# Designing a minibinder against a histidine phosphatase family protein

A protein surface that mixes small nonpolar side chains with charged ones and exposed backbone poses a chemical problem. A binder must cover the greasy parts while replacing the hydrogen bonds to water that any buried polar group gives up. Our example is such a site, formed by helices, strands and loops of a histidine phosphatase family protein from Actinomycetota. All structures and outcomes here come from computation, and none was measured by experiment.

Target sequence: MRTLELRRHAQRDPAADRLSKQGRAQAQSVGATLAGGYSVVFVSPAQRAAETVAWLLRGLGEQLPAHAVVPGLAAEDNDGTPLAMAGVVAALLDAVPEGERGLAISHTPLIERAVLGLTAAEIEPLAECEGVLLSKADDDAAVEVGELRLR

Starting binder, 90 residues: MLEELFSFIVLNEIVIHLALDYYQGPNKEKGIKYLSKKLNISREKAEEIYNKLVERIKELMKEQGKEIFEIDFDEIRKEVREVLKEVLSQ

The predicted pose of the binder on its target:
């Protein structure tokens, strides 16, 4: 079993690629509710995504583990279609070591498109810091998807 | 080759990686390995680039009195571009 927790970045500044003050507080508060134990982190090449990682981990009280910047999480090297995003996310899940948990930070509606591509089902738009939990029982298993809502 | 190195996508990936490493606590060997692999260059060139970038980022933070994530990443991207041109253009 391996899992990938794929979340939308926290609230951004309306004028710049960074988190707002409220977004930093939001990410820290959400982080404090997480189980954690991530062995790998995948970050969209956006400052707001990197800041979200930093503040989530600060709220969680954990150190940043091994990490990579992934252009596909921002659709910077693909067309952002459901098929393309499903491919990106499936590859990242496969890169999580067996028995371990990954964290990925991306954007709306790219996450929702990945879910559509993986499951053929639509989900309601994700709010900031919300996401999906992707899981795979083994290398040949289908990807299972669960929603991560904040209510 | 140099055009690929200066593309916004490549520069942005480097900036985000450096910012996360500063957040985690800089690790020189990790940073050099990342740059060598990302840019497909020798360790010696990667080390030169790494050392220059660390110095320039420290100067930016000191001059502005800001933490790494408070700096405008456009400024960091400009520094990355300049260092790559300096080291790789001969």
């Amino acid at each position: 079993m391996r899992t990938l927790e794929l979340r939308r970045h926290a609230q951004r500044d309306p004028a710049a690629d960074r988190l707002s003050k409220q977004g930093r507080a939001q990410a820290q508060s959400v982080g404090a509710t997480l189980a954690g134990g991530y062995s790998v982190v995948f970050v969209s090449p956006a400052q707001r995504a990197a800041e979200t990682v930093a503040w989530l981990l600060r709220g969680l009280g954990e150190q940043l583990p091994a990490h990579a910047v992934v252009p596909g999480l921002a659709a910077e090297d693909n067309d952002g279609t459901p098929l393309a995003m499903a491919g990106v996310v499936a590859a990242l899940l496969d890169a999580v070591p067996e028995g371990e948990r990954g964290l990925a930070i991306s954007h709306t509606p790219l996450i929702e498109r990945a879910v559509l591509g993986l499951t053929a089902a639509e989900i309601e738009p994700l709010a900031e810091c919300e996401g999906v939990l992707l899981s795979k029982a083994d290398d040949d298993a289908a990807v299972e998807v669960g929603e991560l809502r904040l209510r | 080759m140099l055009e690929e190195l200066f593309s916004f996508i490549v520069l942005n990936e480097i900036v985000i990686h450096l910012a996360l490493d500063y957040y985690q606590g800089p690790n020189k060997e990790k940073g050099i390995k990342y740059l060598s692999k990302k840019l497909n260059i020798s360790r010696e060139k990667a080390e030169e680039i790494y050392n220059k970038l660390v110095e320039r980022i420290k100067e930016l933070m000191k001059e502005q009195g800001k933490e790494i994530f408070e700096i405008d990443f456009d400024e960091i991207r400009k520094e990355v571009r300049e260092v790559l041109k300096e080291v790789l253009s001969q």

The binder starts with its second helix across the site. Its Ile16 and Leu20 cover a nonpolar patch that includes target Pro45, Ala50 and Leu64, while its Phe69 reaches in from a loop. Each mutant carries one or more swaps in the binder and is compared with the parent, the best design so far.

## 1. E13A and Y23I

This pair leaves predicted binding about the same, and the parent stays. Binder Ala13 keeps touching target Val69 but no longer reaches Pro71. Ile23 still rests on target Ala54, without the tyrosine's hydrogen bond to that backbone. New packing of binder His17 on target His67 may offset these losses.

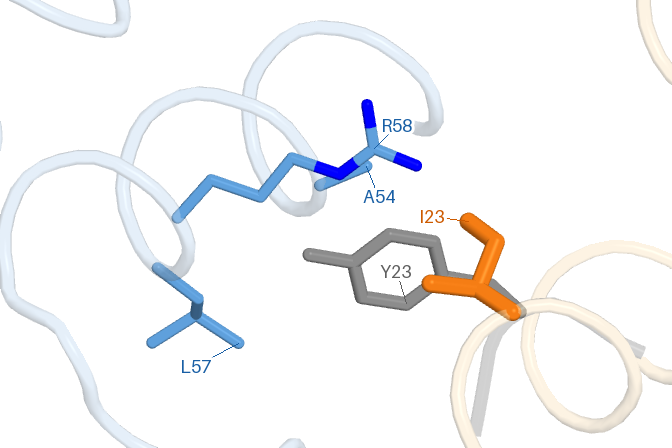
Y23I beside target Ala54, Leu57 and Arg58, with the old side chain gray, the new one orange and target residues blue. These views use one predicted model apiece and draw its polar contacts as dashes; some don't hold up in repeat predictions, and the text doesn't count them.

## 2. E13Q

E13Q is predicted to strengthen binding, and this mutant becomes the parent. Binder Glu13 lay against target Val69 and Pro71; glutamine keeps the Pro71 contact and hydrogen-bonds to target Glu76. The likely reason is that an amide can donate a hydrogen bond to a carboxylate, whereas a second carboxylate repels it.

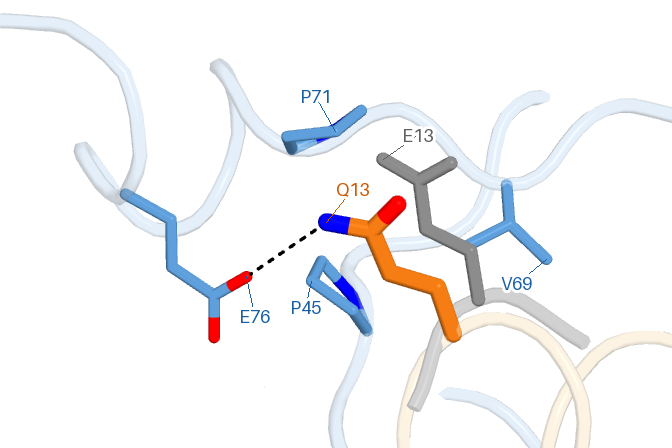
E13Q with target Pro45, Val69, Pro71 and Glu76.

## 3. L20V, Q24N and I71F

Predicted binding is much weaker, and the mutant is dropped. No reliable docking emerges. In the parent, binder Leu20 spans target Val43, Ala50, Leu64 and His67, Gln24 bonds to the backbone of target Leu64, and Ile71 only grazes target Gln47. Shortening two interface side chains could be the cause, but the three swaps cannot be separated.

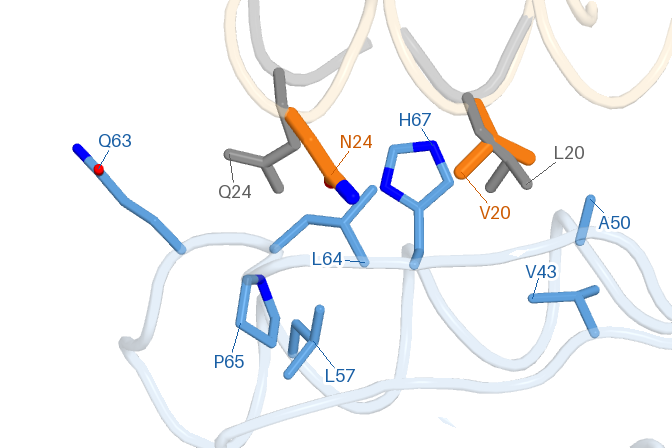
Q24N and L20V laid onto the parent's pose, near target Val43, Ala50, Leu64 and His67.

## 4. L20T

The modelled interface deteriorates, so leucine stays. Binder Thr20 reaches only target Ala54 and Leu64, and the binder shifts, losing the contact of its Ile16 with target Pro45 and the bond from its Gln13 to target Glu76. Threonine is probably too short and polar to fill this nonpolar patch.

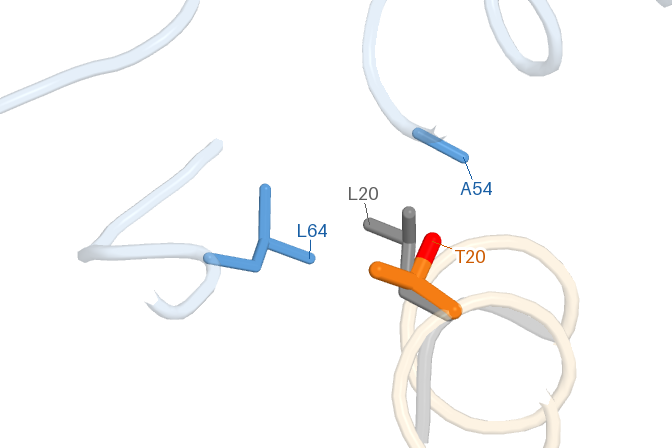
L20T with target Ala54 and Leu64, the old binder laid onto the new pose.

## 5. I16S and I71Y

The calculation strongly disfavors this pair, and the parent is retained. Binder Ile16 had covered target Pro45, Ala46, Gln47 and Val69, but the mutant has no dependable placement. A small, polar serine would leave that surface uncovered, although tyrosine at the peripheral position 71 may share the blame.

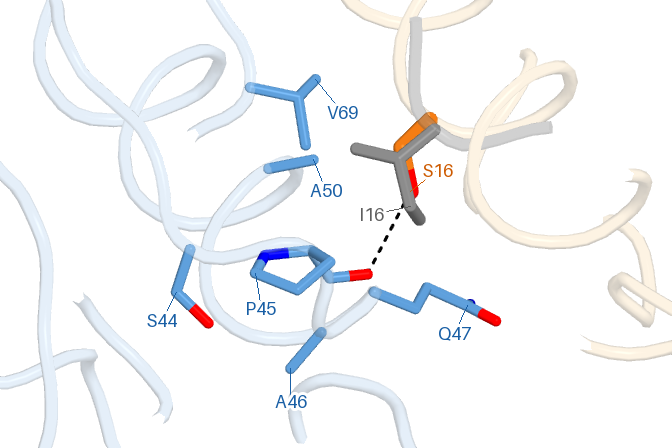
I16S with target Pro45, Ala46, Gln47 and Val69.

## 6. F73Q

This swap is predicted to weaken binding greatly and is discarded. Binder Phe73, in the fifth helix, leans only on target Gln47, yet with glutamine the complex cannot be modelled with confidence. That small contact hardly explains the effect; a nonpolar side chain here may also support the binder's own fold.

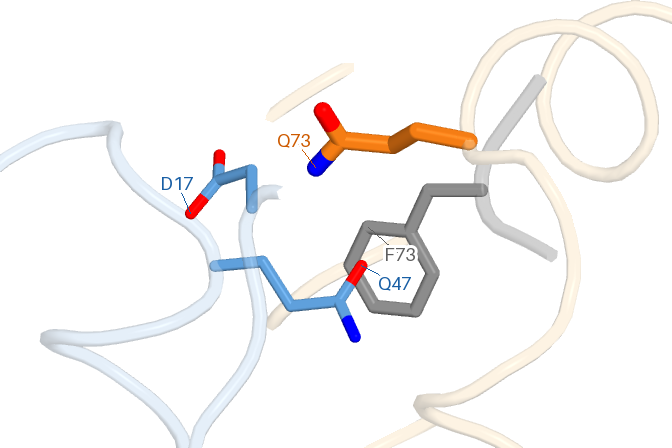
F73Q with target Asp17 and Gln47.

## 7. H17Y and K30S

Predicted binding is much stronger, and both swaps pass into the new parent. Binder His17 only brushed target Val69, whereas tyrosine lies along His67, Ala68 and Val69 and hydrogen-bonds to the Val69 backbone. Binder Lys30 already bonded to target His67; serine also packs against it and engages its backbone. Both residues seem suited to an exposed strand with polar backbone groups to satisfy, and neither can take sole credit.

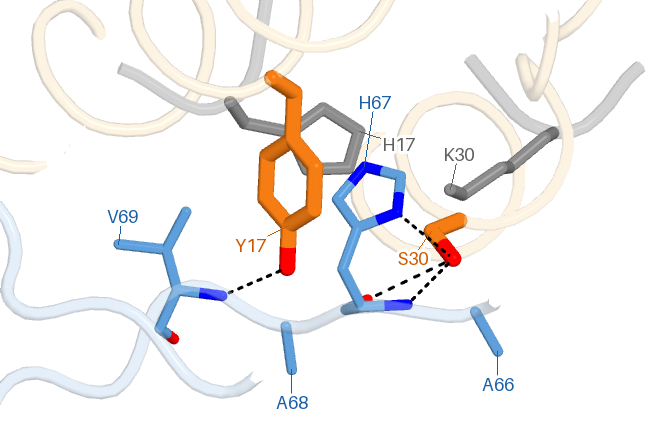
H17Y and K30S with target Ala66, His67, Ala68 and Val69.

## 8. N12D and D21A

Together these are strongly disfavored by the calculation, and neither is kept. No trustworthy complex results. Binder Asn12 had bonded to the backbone of target Pro45, while Asp21 scarcely met target Leu64. Aspartate cannot donate a hydrogen bond to a proline carbonyl, which offers an explanation, though D21A may contribute.

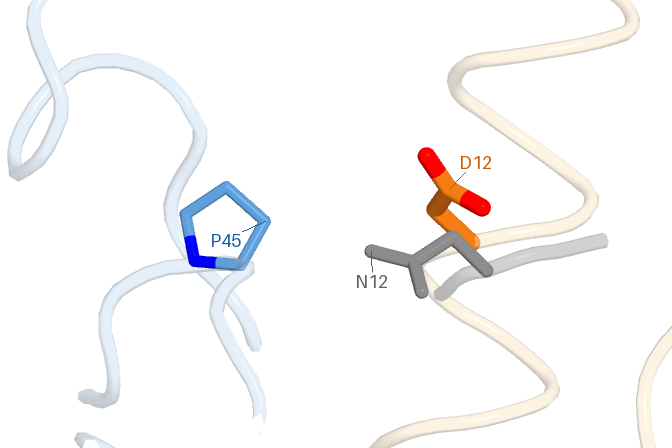
N12D beside target Pro45.

## 9. I9L, Q24Y and F69E

The modelled interface deteriorates sharply, leaving the parent in place. Binder Leu9 packs on target Glu76, which isoleucine only skimmed. Tyr24 trades the glutamine's bonds to the target Glu62 and Leu64 backbone for bonds at Ala54 and Arg58. Glu69 forms a salt bridge with target Arg58 but abandons the phenylalanine's hold on Gln47, Ala50 and Glu51. An exposed ion pair may be poor compensation for lost packing, though no swap is isolated.

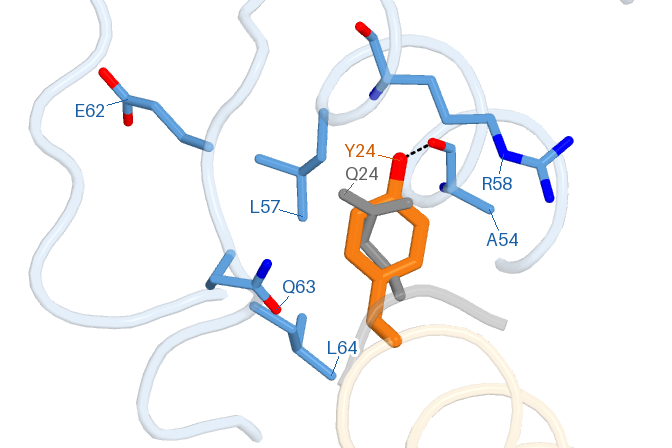
Q24Y with target Ala54, Leu57, Arg58, Glu62, Gln63 and Leu64.

## 10. I16W and S30T

Predicted binding falls steeply, and the mutant is set aside. Its position on the target is uncertain. Tryptophan may be too bulky where binder Ile16 meets target Pro45, Ala46 and Val69, and threonine's extra methyl could disturb the bonds from binder Ser30 to target His67.

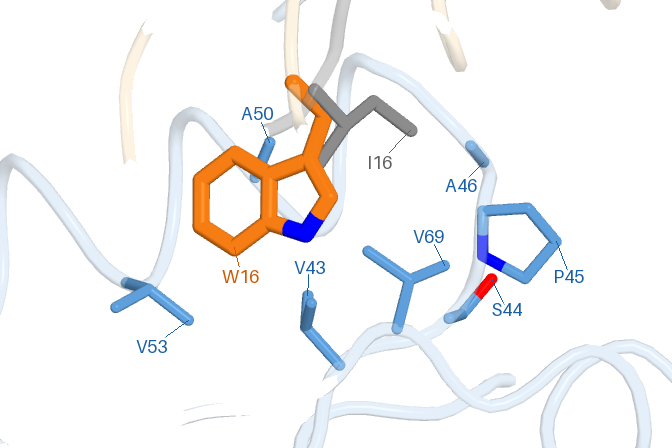
I16W with target Pro45, Ala46, Ala50 and Val69.

## 11. G25A

G25A makes no appreciable difference to predicted binding and is not carried forward. The added methyl, in a binder loop, settles on target Leu64, which glycine hardly touched. Binder Asp21 gains a bond to target His67, but Tyr23 and Asn27 lose bonds to target Arg58 and Leu64, so the changes appear to cancel.

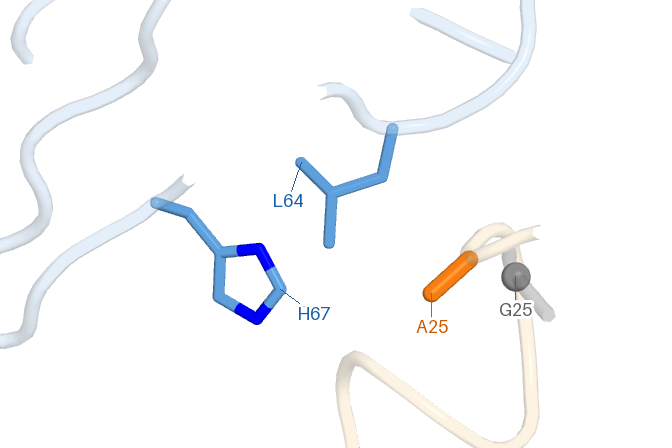
G25A with target Leu64 and His67.

## 12. Y17F and L20A

These swaps are predicted to weaken binding severely, so the parent stands. The mutant finds no convincing orientation. Phenylalanine lacks the hydroxyl with which binder Tyr17 can bond to the target Val69 backbone, and alanine removes most of the side chain covering target Ala50 and Val53. The second loss echoes L20T, but the hydroxyl's worth remains unknown.

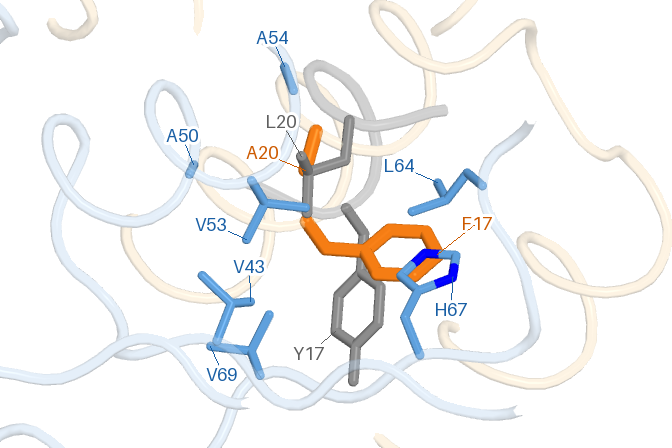
L20A and Y17F laid onto the parent's pose, near target Ala50, Val53, His67 and Val69.

## 13. Y17L and Q24W

The calculation disfavors this mutant by a wide margin, and it goes no further. Binder Leu17 touches only target Val69, giving up His67, Ala68 and the backbone bond. Trp24 spreads over target Ala54, Leu57, Arg58, Gln63 and Leu64 but loses the bonds to the Glu62 and Leu64 backbone. Extra bulk apparently fails to repay the lost packing and hydrogen bonds.

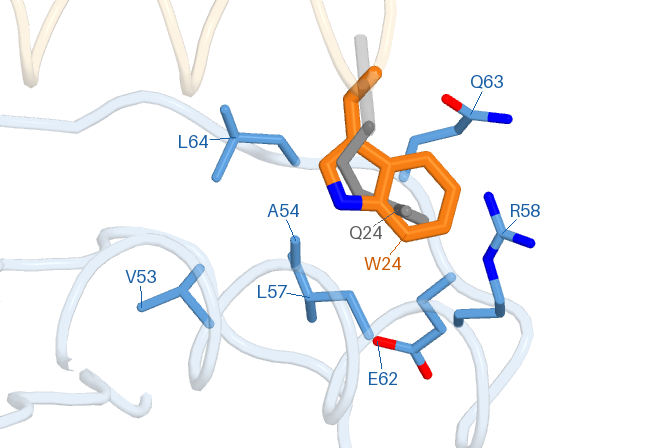
Q24W with target Ala54, Leu57, Arg58, Glu62, Gln63 and Leu64.

## 14. Q24K and F69K

Predicted binding is far weaker, and both lysines are rejected. The model cannot place the binder reliably. Lys24 would bring positive charge near target Arg58, while Lys69 removes the ring that lay on target Gln47, Ala50 and Glu51. Either change could be responsible.

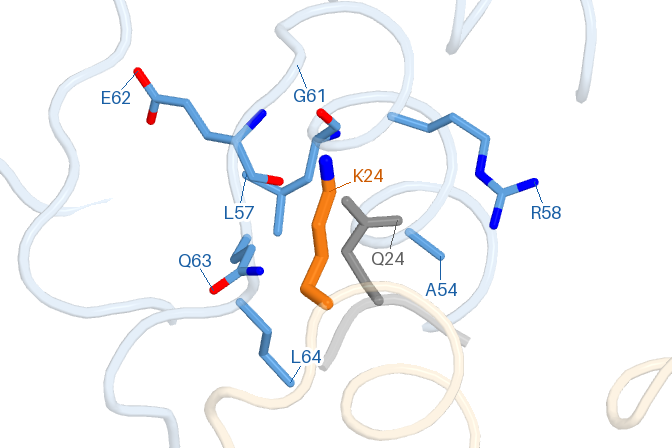
Q24K laid onto the parent's pose, near target Leu57, Arg58, Glu62 and Leu64.

## 15. I16M

The modelled interface becomes much poorer, so isoleucine remains. Binder Met16 keeps the contacts with target Pro45, Ala46 and Val69 and adds Ala50, so the contacts do not explain the result. Perhaps the compact, branched isoleucine fits more snugly than a flexible chain.

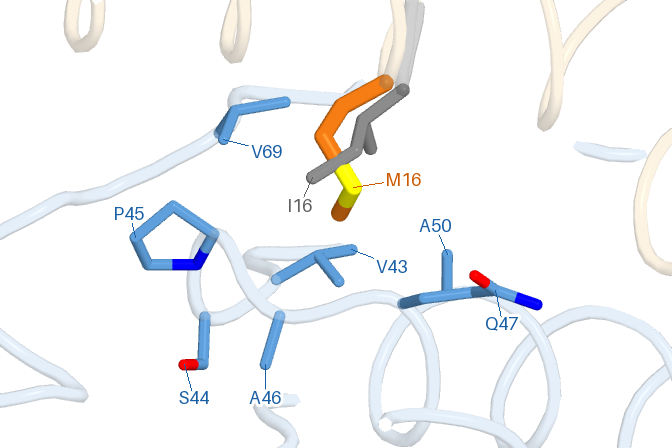
I16M with target Pro45, Ala46, Ala50 and Val69.

## 16. Y23A

Y23A is predicted to weaken binding substantially, and the parent is unchanged. Binder Tyr23 lay on target Ala54, Trp55 and Arg58 and hydrogen-bonded to Arg58, which alanine only grazes. Binder Tyr17 and Gln24 also lose bonds to the target Val69 and Glu62 backbone, suggesting that in this parent the ring helps seat the whole helix.

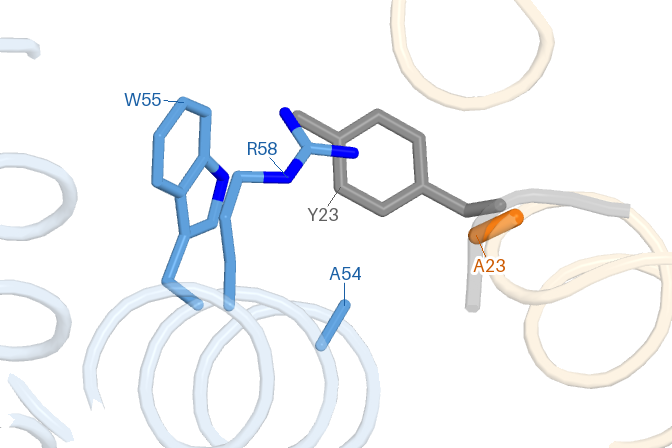
Y23A with target Ala54, Trp55 and Arg58.

## 17. Y23A, R43K and F73M

This combination is favored by the calculation and becomes the parent. Binder Ala23 loses the ring's packing but keeps a backbone hydrogen bond to target Arg58. Position 43 has no lasting target contact with either side chain, and Met73 only brushes target Gln47.

Since Y23A alone was strongly disfavored, R43K, F73M or both must change its context. Unlike in that single mutant, binder Gln24 keeps its bond to the target Glu62 backbone, but the contacts do not fully explain the reversal.

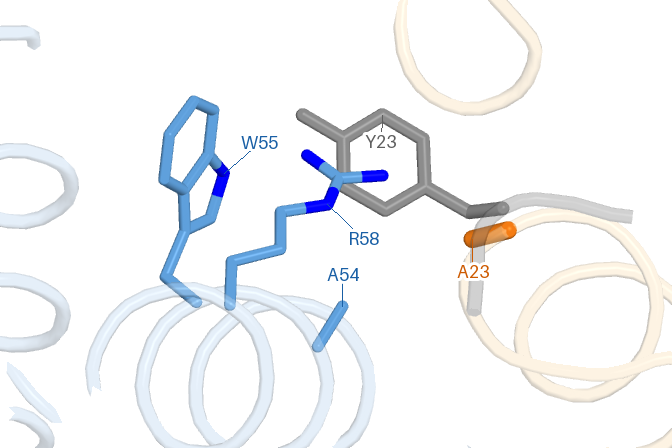
Y23A with target Ala54, Trp55 and Arg58.

## 18. N51L

Predicted binding is weaker, and the swap is not adopted. Neither side chain at binder position 51, in the fourth helix, makes steady contact with the target. Binder Asn27 loses its bond to the target Pro65 backbone while Gln13 gains contact with target Pro71, so any effect is presumably indirect.

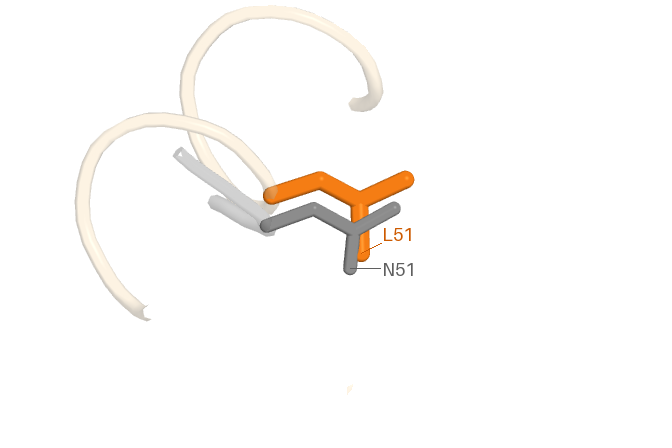
N51L, with no target residue close enough to be drawn.

## What this target asks of a binder

The best design is mutant 17, carrying E13Q, H17Y, Y23A, K30S, R43K and F73M. Its interface is modelled with confidence, and its predicted binding is much stronger than that of the starting binder.

Final sequence: MLEELFSFIVLNQIVIYLALDYAQGPNKESGIKYLSKKLNISKEKAEEIYNKLVERIKELMKEQGKEIFEIDMDEIRKEVREVLKEVLSQ

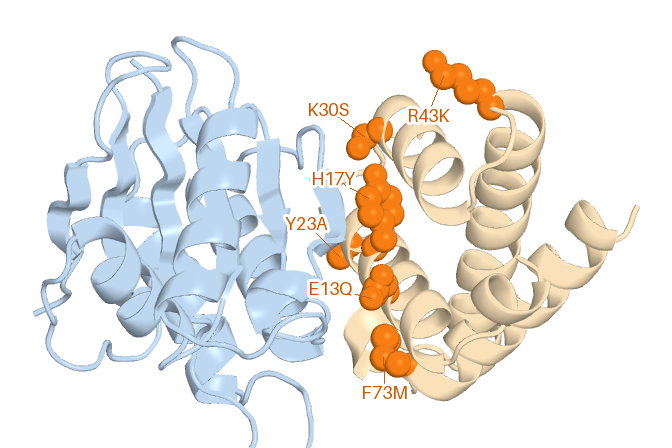
The final complex, with the target pale blue, the binder pale orange and side chains that differ from the start as orange spheres.

The predictions favor a nonpolar center of well-fitted aliphatic side chains: binder Ile16 over target Pro45, Ala46 and Val69, and binder Leu20 over target Val43, Ala50, Val53 and Leu64. Even methionine at 16 or threonine at 20 is disfavored.

Around that center they favor neutral hydrogen-bonding groups. Binder Gln13 suits target Glu76, and the Tyr17 and Ser30 pair suits the strand from target His67 to Val69. Binder Asn12 and Gln24 engage the target backbone at Pro45 and at Glu62 and Leu64, while binder Phe69 covers target Gln47, Ala50 and Glu51. These last three are worth keeping, though they were only ever replaced alongside other swaps.

The calculations argue against a carboxylate at binder position 13, a polar replacement such as glutamine at 73, and removing Tyr23 without accompanying changes. They also caution against adding bulk or charge merely to gain contacts, since several mutants make new contacts and still have much weaker predicted binding.